A binder to this site on a MIP18 family-like domain-containing protein from Betaproteobacteria had to deal with two kinds of chemistry at once. Its helices and loops put methionines and aromatic rings, which favor burial, close to carboxylates and arginines, which are costly to strip of water. All structures and effects described here came from computational assessment of the interface, with nothing measured in the laboratory.

Target sequence: MTKEAAAASDRSALDEEQVRDVLRQVIDPEVGRDIVSLGLVYRVEVAPGSLVIEMTMTSPACPMGDMIVDDVHAALARVLPDTIGPDIRLVWEPPWNPSMMDEATKQHFGWTPE

Starting antibody Fv: VH: QVQLVQSGAEVKKPGASVKVSCKASGYTFTSQVINWMRQAPGQGLEWMGWISPGSGGTTYADKFQGRVTFTLDTSISTAYMELSRLRSDDTAVYYCARHPGPDDFVTALAIWGQGTLVTVSS VL: DVVMTQSPLSLPVTLGQPASISCRSSQSLKEIIGVIFLHWYLQKPGQSPQLLIYEVSKRFSGVPDRFSGSGSGTDFTLKISRVEAEDVGVYYCMQRQQGRSTFGQGTKLEIK

Folding the sequences together gives this model.
Amino acid sequence: MTKEAAAASDRSALDEEQVRDVLRQVIDPEVGRDIVSLGLVYRVEVAPGSLVIEMTMTSPACPMGDMIVDDVHAALARVLPDTIGPDIRLVWEPPWNPSMMDEATKQHFGWTPE
Amino acid sequence: QVQLVQSGAEVKKPGASVKVSCKASGYTFTSQVINWMRQAPGQGLEWMGWISPGSGGTTYADKFQGRVTFTLDTSISTAYMELSRLRSDDTAVYYCARHPGPDDFVTALAIWGQGTLVTVSS
Amino acid sequence: DVVMTQSPLSLPVTLGQPASISCRSSQSLKEIIGVIFLHWYLQKPGQSPQLLIYEVSKRFSGVPDRFSGSGSGTDFTLKISRVEAEDVGVYYCMQRQQGRSTFGQGTKLEIK
């Protein structure tokens, strides 16, 4: 009966917060703001030997999804061991809306909830 | 202080190619998308496309698709625009421009290079 | 493929008088992150373009409050409440939709 909690914590070079910090390097070229501040990163799941990122776009019609996913891969490749291939998923539920942006970003764009 | 400094004027013959450089300073090069525009003599501004310094992903305006290539050299914080199979109507000033840095939420191209005159003549 | 049409293309103005420049899009411009990406630039003689107004109505840093922007849908307007000599140049509107941008043809403002 071996507890592997400590060994599991050593299997990733990054935790969820560190992954999100890396993703702040990824800019939505339509907006000129990083995908984390825009609230486009819905989920970051770090597990032994794996990384899953669920993210979205400001609109399902946005043609830049593939380019932004490539930018995510490039940013992560600079910091991940080459044994980890991240699973980047574009998801559409819940639909993105401006309330998902962080508070600083909402303030700068003058968005306020009704 | 943020600057975009472009390479000097070029004179080319029809059918040749030209490569214009755009060197960024004062910001992390990978933090903002570089846009390219041109302006023929006496005419208006024309958007050519953009490149992401992160991945090198590109979008080209339809008019230039197949003739223009954007590239990067991140080691020297420089973006390049190459236009091939030049014609006399490609004579223009070529500009690079970007959004402000990551702490500025302006969504428009606020930072422009000084422009590079490319003259295409026989 | 959004076409931006400016009017007038030539705008002679007496110093101290107001000026108004129209920009019309071929399609209604959709909001992105709750704002419309419609911007105004001034290109002074011999210079690179400079940003004046972004997101329809927001003045860029250092732009005098005599410049204002408004509009929605397909119709957008730049106004100068009192034209000064330094305002001479060519004014452009620019839109961004679906990662692609286009400029209007430009409006040349001159002091008459």
């Amino acid at each position: 009966m071996t507890k592997e909690a400590a060994a599991a914590s050593d299997r990733s070079a990054l935790d969820e917060e560190q992954v999100r910090d890396v993703l702040r390097q990824v800019i939505d070229p339509e907006v000129g703001r990083d995908i984390v501040s825009l609230g486009l990163v819905y989920r970051v799941e770090v597990a032994p030997g794996s990384l899953v990122i669920e993210m979205t776009m400001t609109s399902p019609a946005c043609p830049m999804g593939d380019m932004i996913v490539d930018d995510v891969h490039a940013a992560l490749a600079r910091v991940l061991p080459d044994t980890i291939g991240p699973d980047i998923r574009l998801v559409w539920e819940p639909p993105w809306n401006p309330s998902m942006m962080d508070e600083a970003t909402k303030q700068h764009f003058g968005w306020t909830p009704e | 202080q943020v600057q975009l400094v472009q390479s000097g004027a070029e004179v080319k013959k029809p059918g040749a190619s030209v490569k214009v450089s755009c060197k960024a300073s004062g910001y992390t090069f990978t933090s903002q998308v570089i846009n390219w525009m041109r302006q023929a003599p006496g005419q208006g501004l024309e958007w050519m496309g953009w490149i992401s310094p992160g991945s090198g992903g590109t979008t080209y305006a339809d008019k230039f698709q197949g003739r223009v290539t954007f590239t990067l050299d991140t080691s020297i914080s420089t973006a390049y625009m190459e236009l091939s199979r030049l014609r006399s109507d490609d004579t223009a000033v070529y500009y690079c421009a970007r959004h402000p840095g990551p702490d500025d939420f302006v969504t428009a191209l606020a930072i422009w290079g000084q422009g590079t005159l490319v003259t295409v003549s026989s | 493929d959004v076409v931006m049409t400016q009017s007038p293309l030539s705008l002679p103005v007496t110093l101290g008088q107001p000026a108004s420049i129209s920009c019309r899009s071929s399609q209604s411009l959709k909001e992105i992150i709750g704002v419309i990406f419609l911007h105004w630039y001034l290109q002074k003689p011999g210079q690179s373009p400079q940003l004046l107004i972004y997101e329809v109505s927001k003045r860029f840093s250092g732009v005098p409050d005599r410049f204002s922007g408004s509009g929605s849908g397909t119709d957008f307007t730049l106004k100068i409440s009192r034209v000064e000599a330094e305002d001479v140049g060519v004014y452009y509107c620019m839109q961004r939709q679906q990662g692609r941008s286009t400029f209007g043809q430009g409006t040349k403002l001159e002091i008459k």

Residues were numbered sequentially along each chain, without an antibody numbering scheme. Binder positions are marked heavy or light. Each mutant was built on the running best and compared with it.

Light I32R made no appreciable difference to predicted binding. The isoleucine, in CDR-L1, had rested against target Glu30. Arginine kept that contact, formed salt bridges with target Asp28 and Glu30, and hydrogen-bonded to target Thr58. The cost of desolvating the charges may have cancelled the benefit of pairing them, and isoleucine stayed.

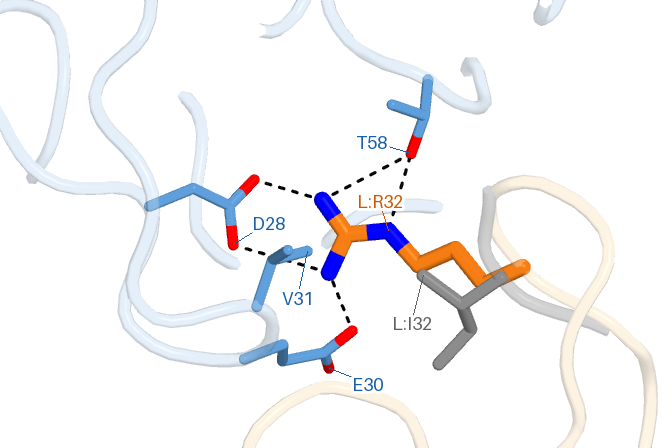
Light I32R beside target Asp28, Glu30, Val31 and Thr58, with the old side chain in gray, the new one in orange and target residues in blue. Each close-up shows one of several predicted models, with close polar atoms joined by dashes; the text goes by what most predictions agree on, which may be fewer bonds.

Light I33L scored below the running best and was dropped. This CDR-L1 isoleucine had sat among target Val31, Leu38, Trp96, Met101 and Phe109. The leucine mutant could not be placed reliably, so its contacts offered no explanation, though the position of the side-chain branch may have mattered.

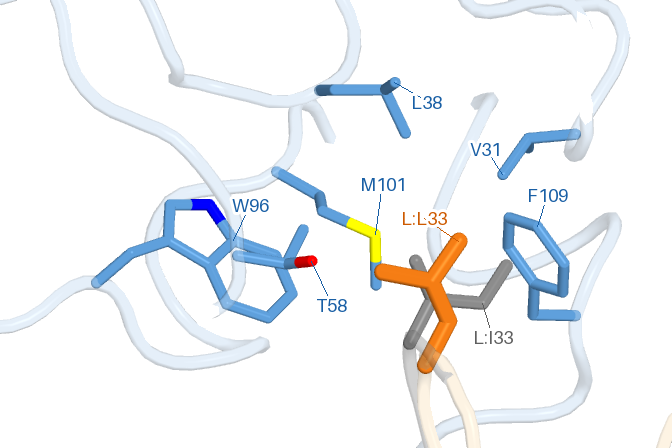
Light I33L with target Val31, Leu38, Trp96, Met101 and Phe109.

Light I33V scored level with the running best and was not adopted. Valine no longer reached target Leu38 but held the rest of the hydrophobic patch. Valine and isoleucine both branch at the beta carbon and leucine does not, which suggested that shape counted for more than size here.

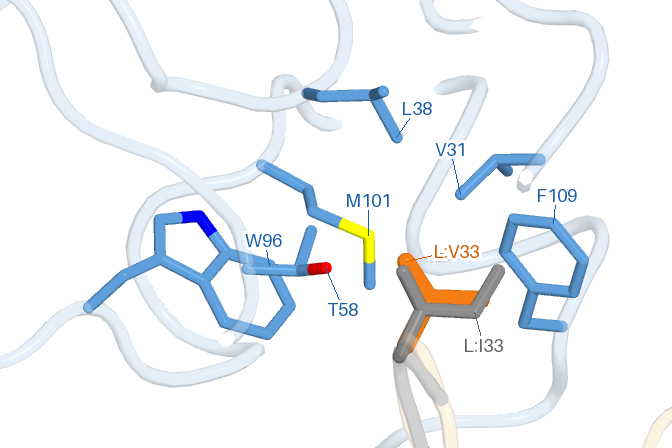
Light I33V with target Val31, Leu38, Trp96, Met101 and Phe109.

Heavy H99L had a positive predicted effect and entered the running best. The CDR-H3 histidine had lain against target Gly32, whereas leucine only grazed target Val31 and Gly32. Heavy Gln32 gained a hydrogen bond to the backbone of target Gly32, while light Arg96 lost one to that of target Pro29. These contacts did not clearly explain the gain; removing a partly buried polar ring was one possibility.

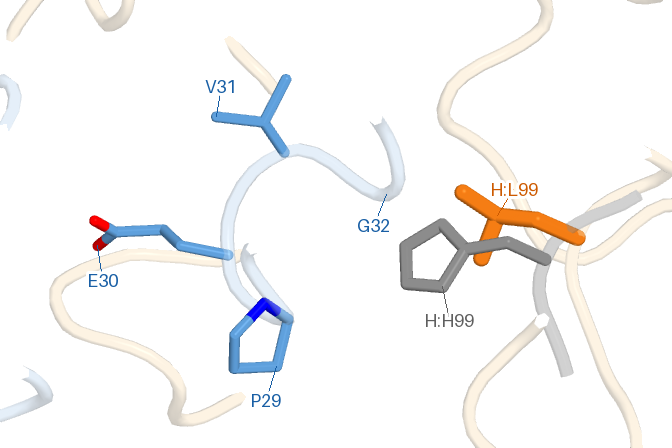
Heavy H99L beside the target loop from Pro29 to Gly32.

With light K58N, predicted binding was essentially unchanged. The CDR-L2 lysine had only brushed target His108 and Phe109, and asparagine made no lasting contact. The position appeared peripheral, and lysine remained.

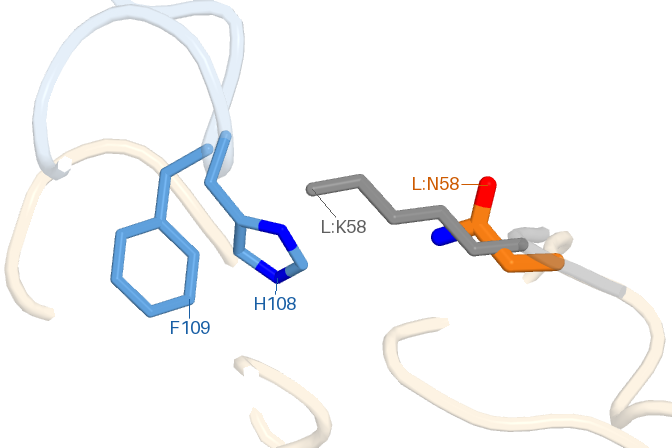
Light K58N near target His108 and Phe109.

Heavy S31W was neutral in the model and was set aside. Serine and tryptophan alike made only glancing contact with target Ile27, so the large ring apparently found little to cover from this part of CDR-H1.

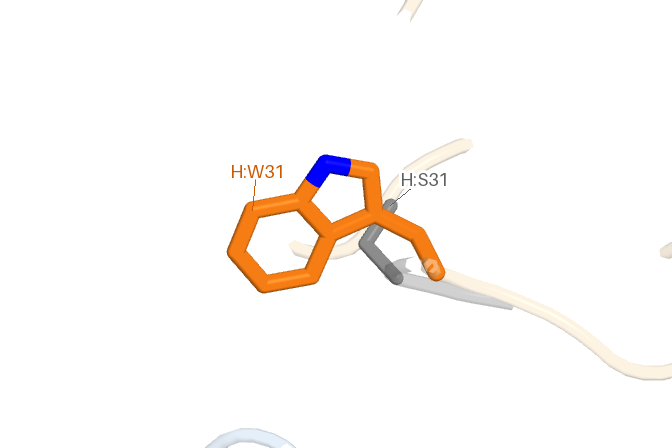
Heavy S31W, with no target residue close enough to be drawn.

Heavy S55K left the design about as likely to bind, by the model. In CDR-H2, serine had touched target Asp70 and Asp71 and hydrogen-bonded to Asp71 through both backbone and side chain. Lysine kept the backbone bond and lay along target Asp70 and Ala74, forming no salt bridge despite its acidic neighbors. The exchange seemed an even one, and serine was retained.

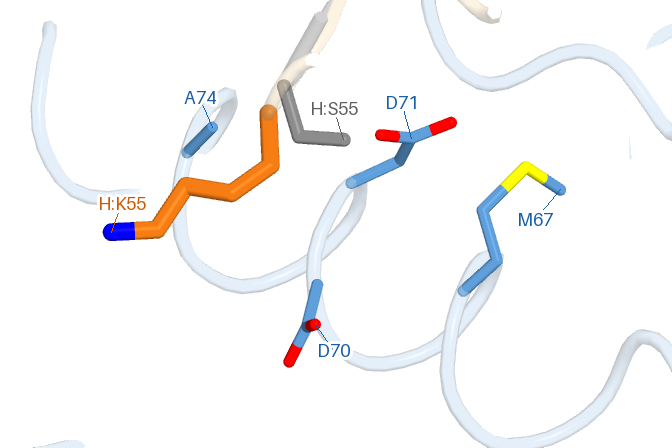
Heavy S55K with target Met67, Asp70, Asp71 and Ala74.

Heavy G57Y strengthened predicted binding and was carried forward. Glycine at this CDR-H2 position had scarcely reached target Met67, while tyrosine settled against both Asp66 and Met67 of the target. The ring probably helped by covering exposed helix surface, where methionine offered a good partner for an aromatic face.

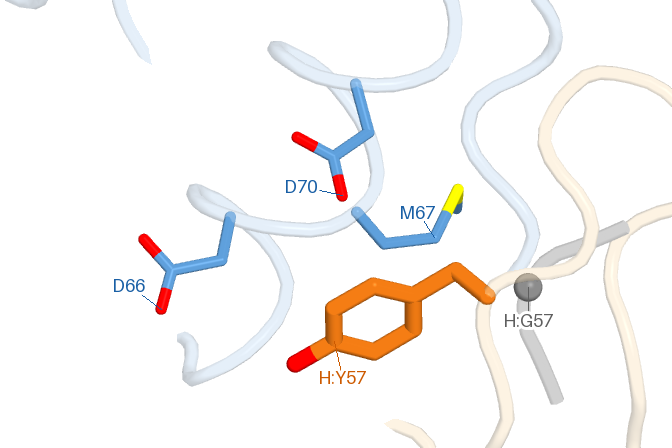
Heavy G57Y with target Asp66, Met67 and Asp70.

For light Q98G, the predicted effect was negligible, and glutamine stayed. Glycine gave up a contact with target Pro63 but preserved the backbone hydrogen bond to target Glu30. This CDR-L3 position therefore seemed to work mainly through its main chain.

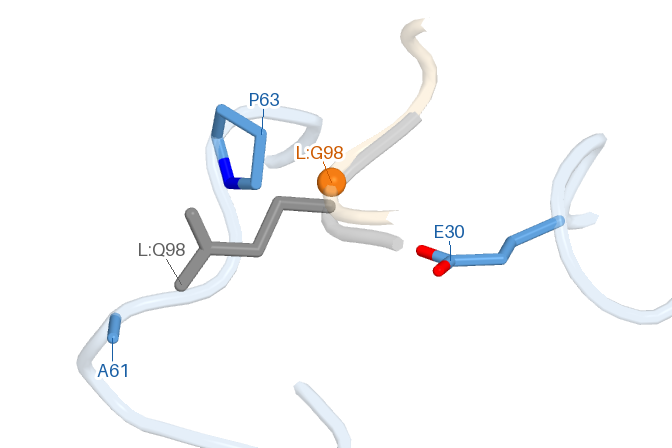
Light Q98G near target Glu30, Ala61 and Pro63.

Heavy T107I scored far below the running best and was discarded. The CDR-H3 threonine had leaned on target Phe109, and isoleucine reached target Val31 as well. Light Arg96 regained its bond to the backbone of target Pro29, but heavy Gln32 lost its bond to target Gly32 and heavy Trp50 lost contact with target Pro29. The bulkier side chain, lacking a hydroxyl, may have shifted how this target loop sat against the antibody.

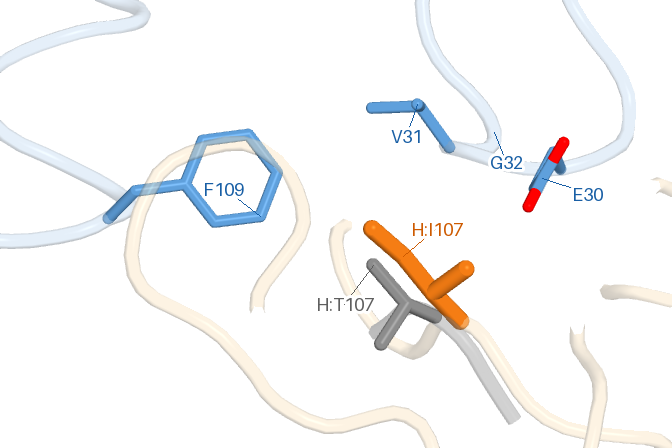
Heavy T107I with target Glu30, Val31, Gly32 and Phe109.

Heavy W50F neither raised nor lowered predicted binding appreciably. Phenylalanine met target Pro29, Met64 and Met67 just as tryptophan had, so a single ring appeared sufficient at this CDR-H2 position. The running best kept tryptophan.

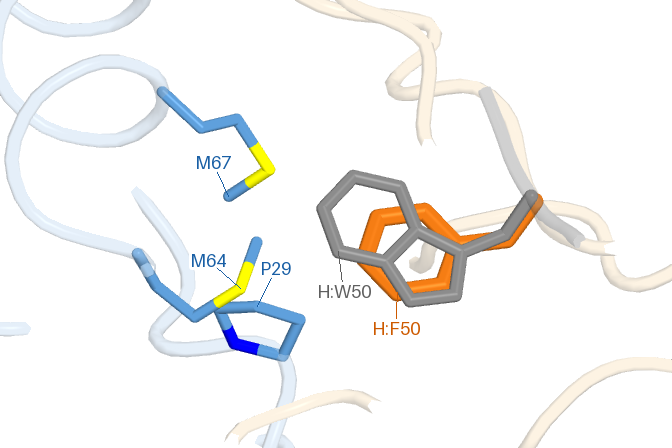
Heavy W50F with target Pro29, Met64 and Met67.

Light R96E made the design less likely to bind, by the model, and was not kept. The CDR-L3 arginine had lain against target Glu30 and hydrogen-bonded to its backbone. Glutamate still touched that residue, but lost the bond and brought two negative charges together. Both changes plausibly contributed.

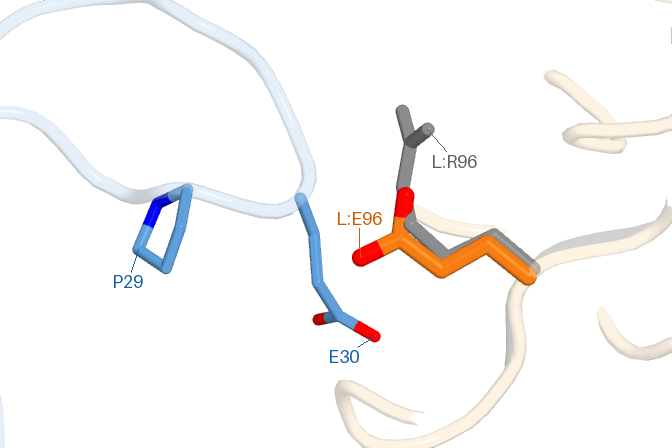
Light R96E beside target Pro29 and Glu30.

Light I32W scored above the running best and replaced it. In this background, isoleucine had only skimmed target Glu30, Val31 and Thr58. Tryptophan spread across target Val31, Leu38, Thr58, Trp96, Met101 and Phe109, and hydrogen-bonded to Thr58. Its neighbors adjusted: light Ile33 traded target Val31 for Pro98, and light Phe37 and Arg96 stopped packing against target Glu30. Arginine here had also bonded to target Thr58 without benefit, so burial of the broad indole seemed the likelier source of the gain.

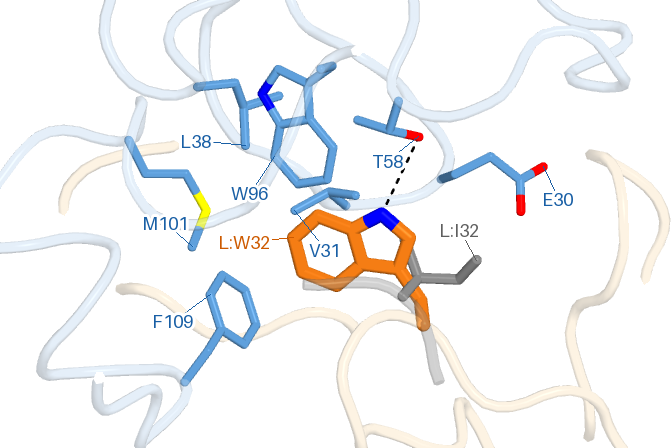
Light I32W with target Val31, Leu38, Thr58, Trp96, Met101 and Phe109.

Heavy Y57D had a strongly negative predicted effect, so tyrosine stayed. Where the ring had covered target Asp66 and Met67, aspartate touched target Met67 and Asp70, placing its charge near the latter's carboxylate. Light Trp32 also lost contact with target Met101. Repulsion from the acidic helix probably compounded the loss of aromatic packing.

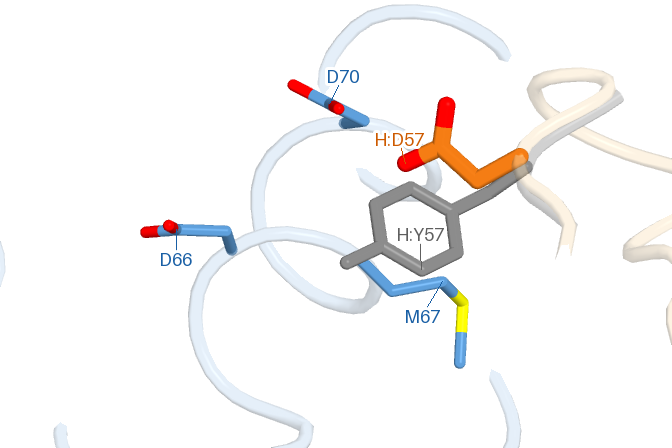
Heavy Y57D with target Asp66, Met67 and Asp70.

With heavy G54M, the design was more likely to bind, by the model, and it became the running best. The CDR-H2 glycine had offered a backbone hydrogen bond to target Arg78. Methionine gave that up and stretched across target Gln25, Asp71, Ala74 and Ala75. The small alanines presumably left room for a nonpolar side chain whose packing outweighed the lost bond.

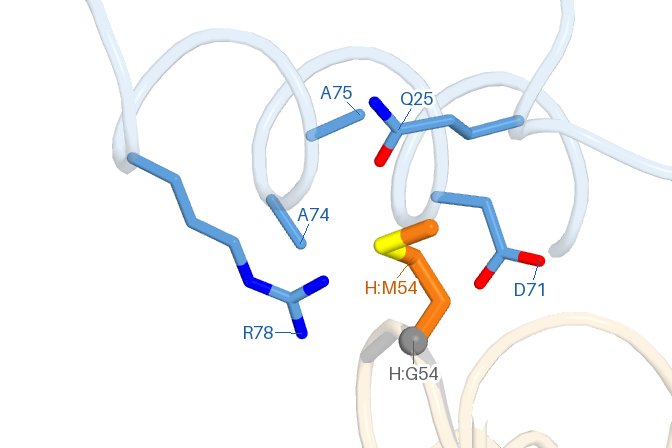
Heavy G54M with target Gln25, Asp71, Ala74, Ala75 and Arg78.

Heavy M54V scored on a par with the running best, which kept methionine. Of methionine's partners, valine retained only target Asp71, but the backbone bond to target Arg78 returned and heavy Tyr57 reached target Asp70. In CDR-H3, heavy Asp103 lost a salt bridge with target Arg33, and heavy Pro102 and Thr107 lost contact with target Ile27 and Val31, respectively. The gains may have offset these losses, though the contacts alone did not settle the matter.

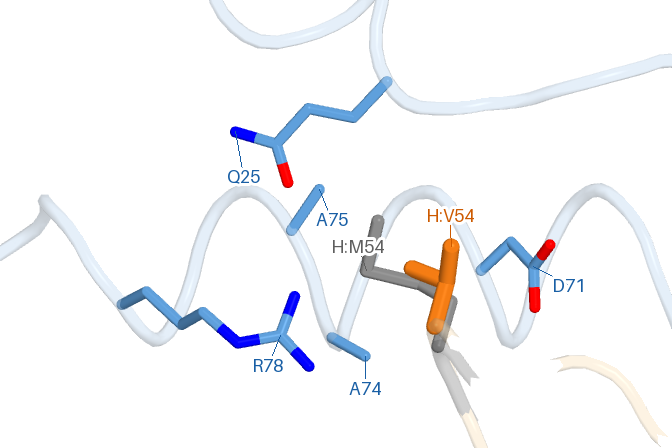
Heavy M54V with target Gln25, Asp71, Ala74, Ala75 and Arg78.

The best design of the series combined heavy G54M/G57Y/H99L with light I32W. Its predicted binding was far stronger than that of the start, and its interface was modelled with confidence.

Final Fv: VH: QVQLVQSGAEVKKPGASVKVSCKASGYTFTSQVINWMRQAPGQGLEWMGWISPMSGYTTYADKFQGRVTFTLDTSISTAYMELSRLRSDDTAVYYCARLPGPDDFVTALAIWGQGTLVTVSS VL: DVVMTQSPLSLPVTLGQPASISCRSSQSLKEWIGVIFLHWYLQKPGQSPQLLIYEVSKRFSGVPDRFSGSGSGTDFTLKISRVEAEDVGVYYCMQRQQGRSTFGQGTKLEIK

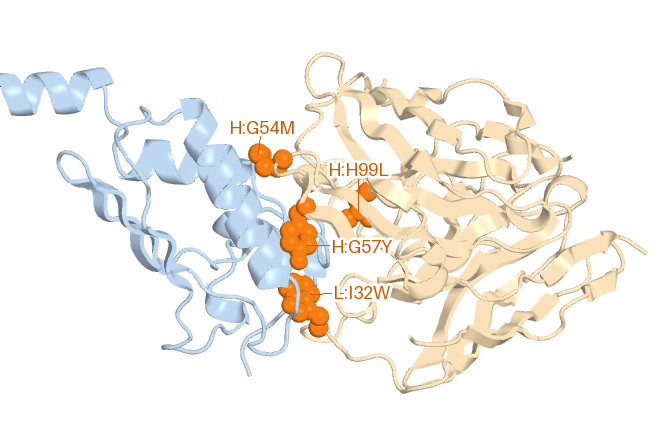
The whole final complex, with the target in pale blue, the binder in pale orange and the side chains that differ from the start as orange spheres.

Overall, the predictions favored nonpolar coverage of two target surfaces. On the patch around target Trp96, Met101 and Phe109, they preferred tryptophan at light 32 beside a beta-branched isoleucine or valine at light 33. Along the helix from target Met64 to Ala75, they favored an aromatic ring at heavy 50, methionine or valine at heavy 54 and tyrosine at heavy 57, with heavy Ser52 and Ser55 supplying hydrogen bonds to target Asp71. At the loop from target Pro29 to Arg33, the preferred residues were leucine at heavy 99, threonine at heavy 107 and arginine at light 96, accompanied by backbone hydrogen bonds from CDR-L3 and CDR-H3.

The model disfavored acidic residues at heavy 57 and light 96, where they faced target carboxylates, as well as isoleucine at heavy 107 and leucine at light 33. Added positive charge at light 32 or heavy 55 brought no predicted benefit, and neither did bulk at heavy 31. Larger side chains scored best where they covered new target surface without apparently crowding the central loop.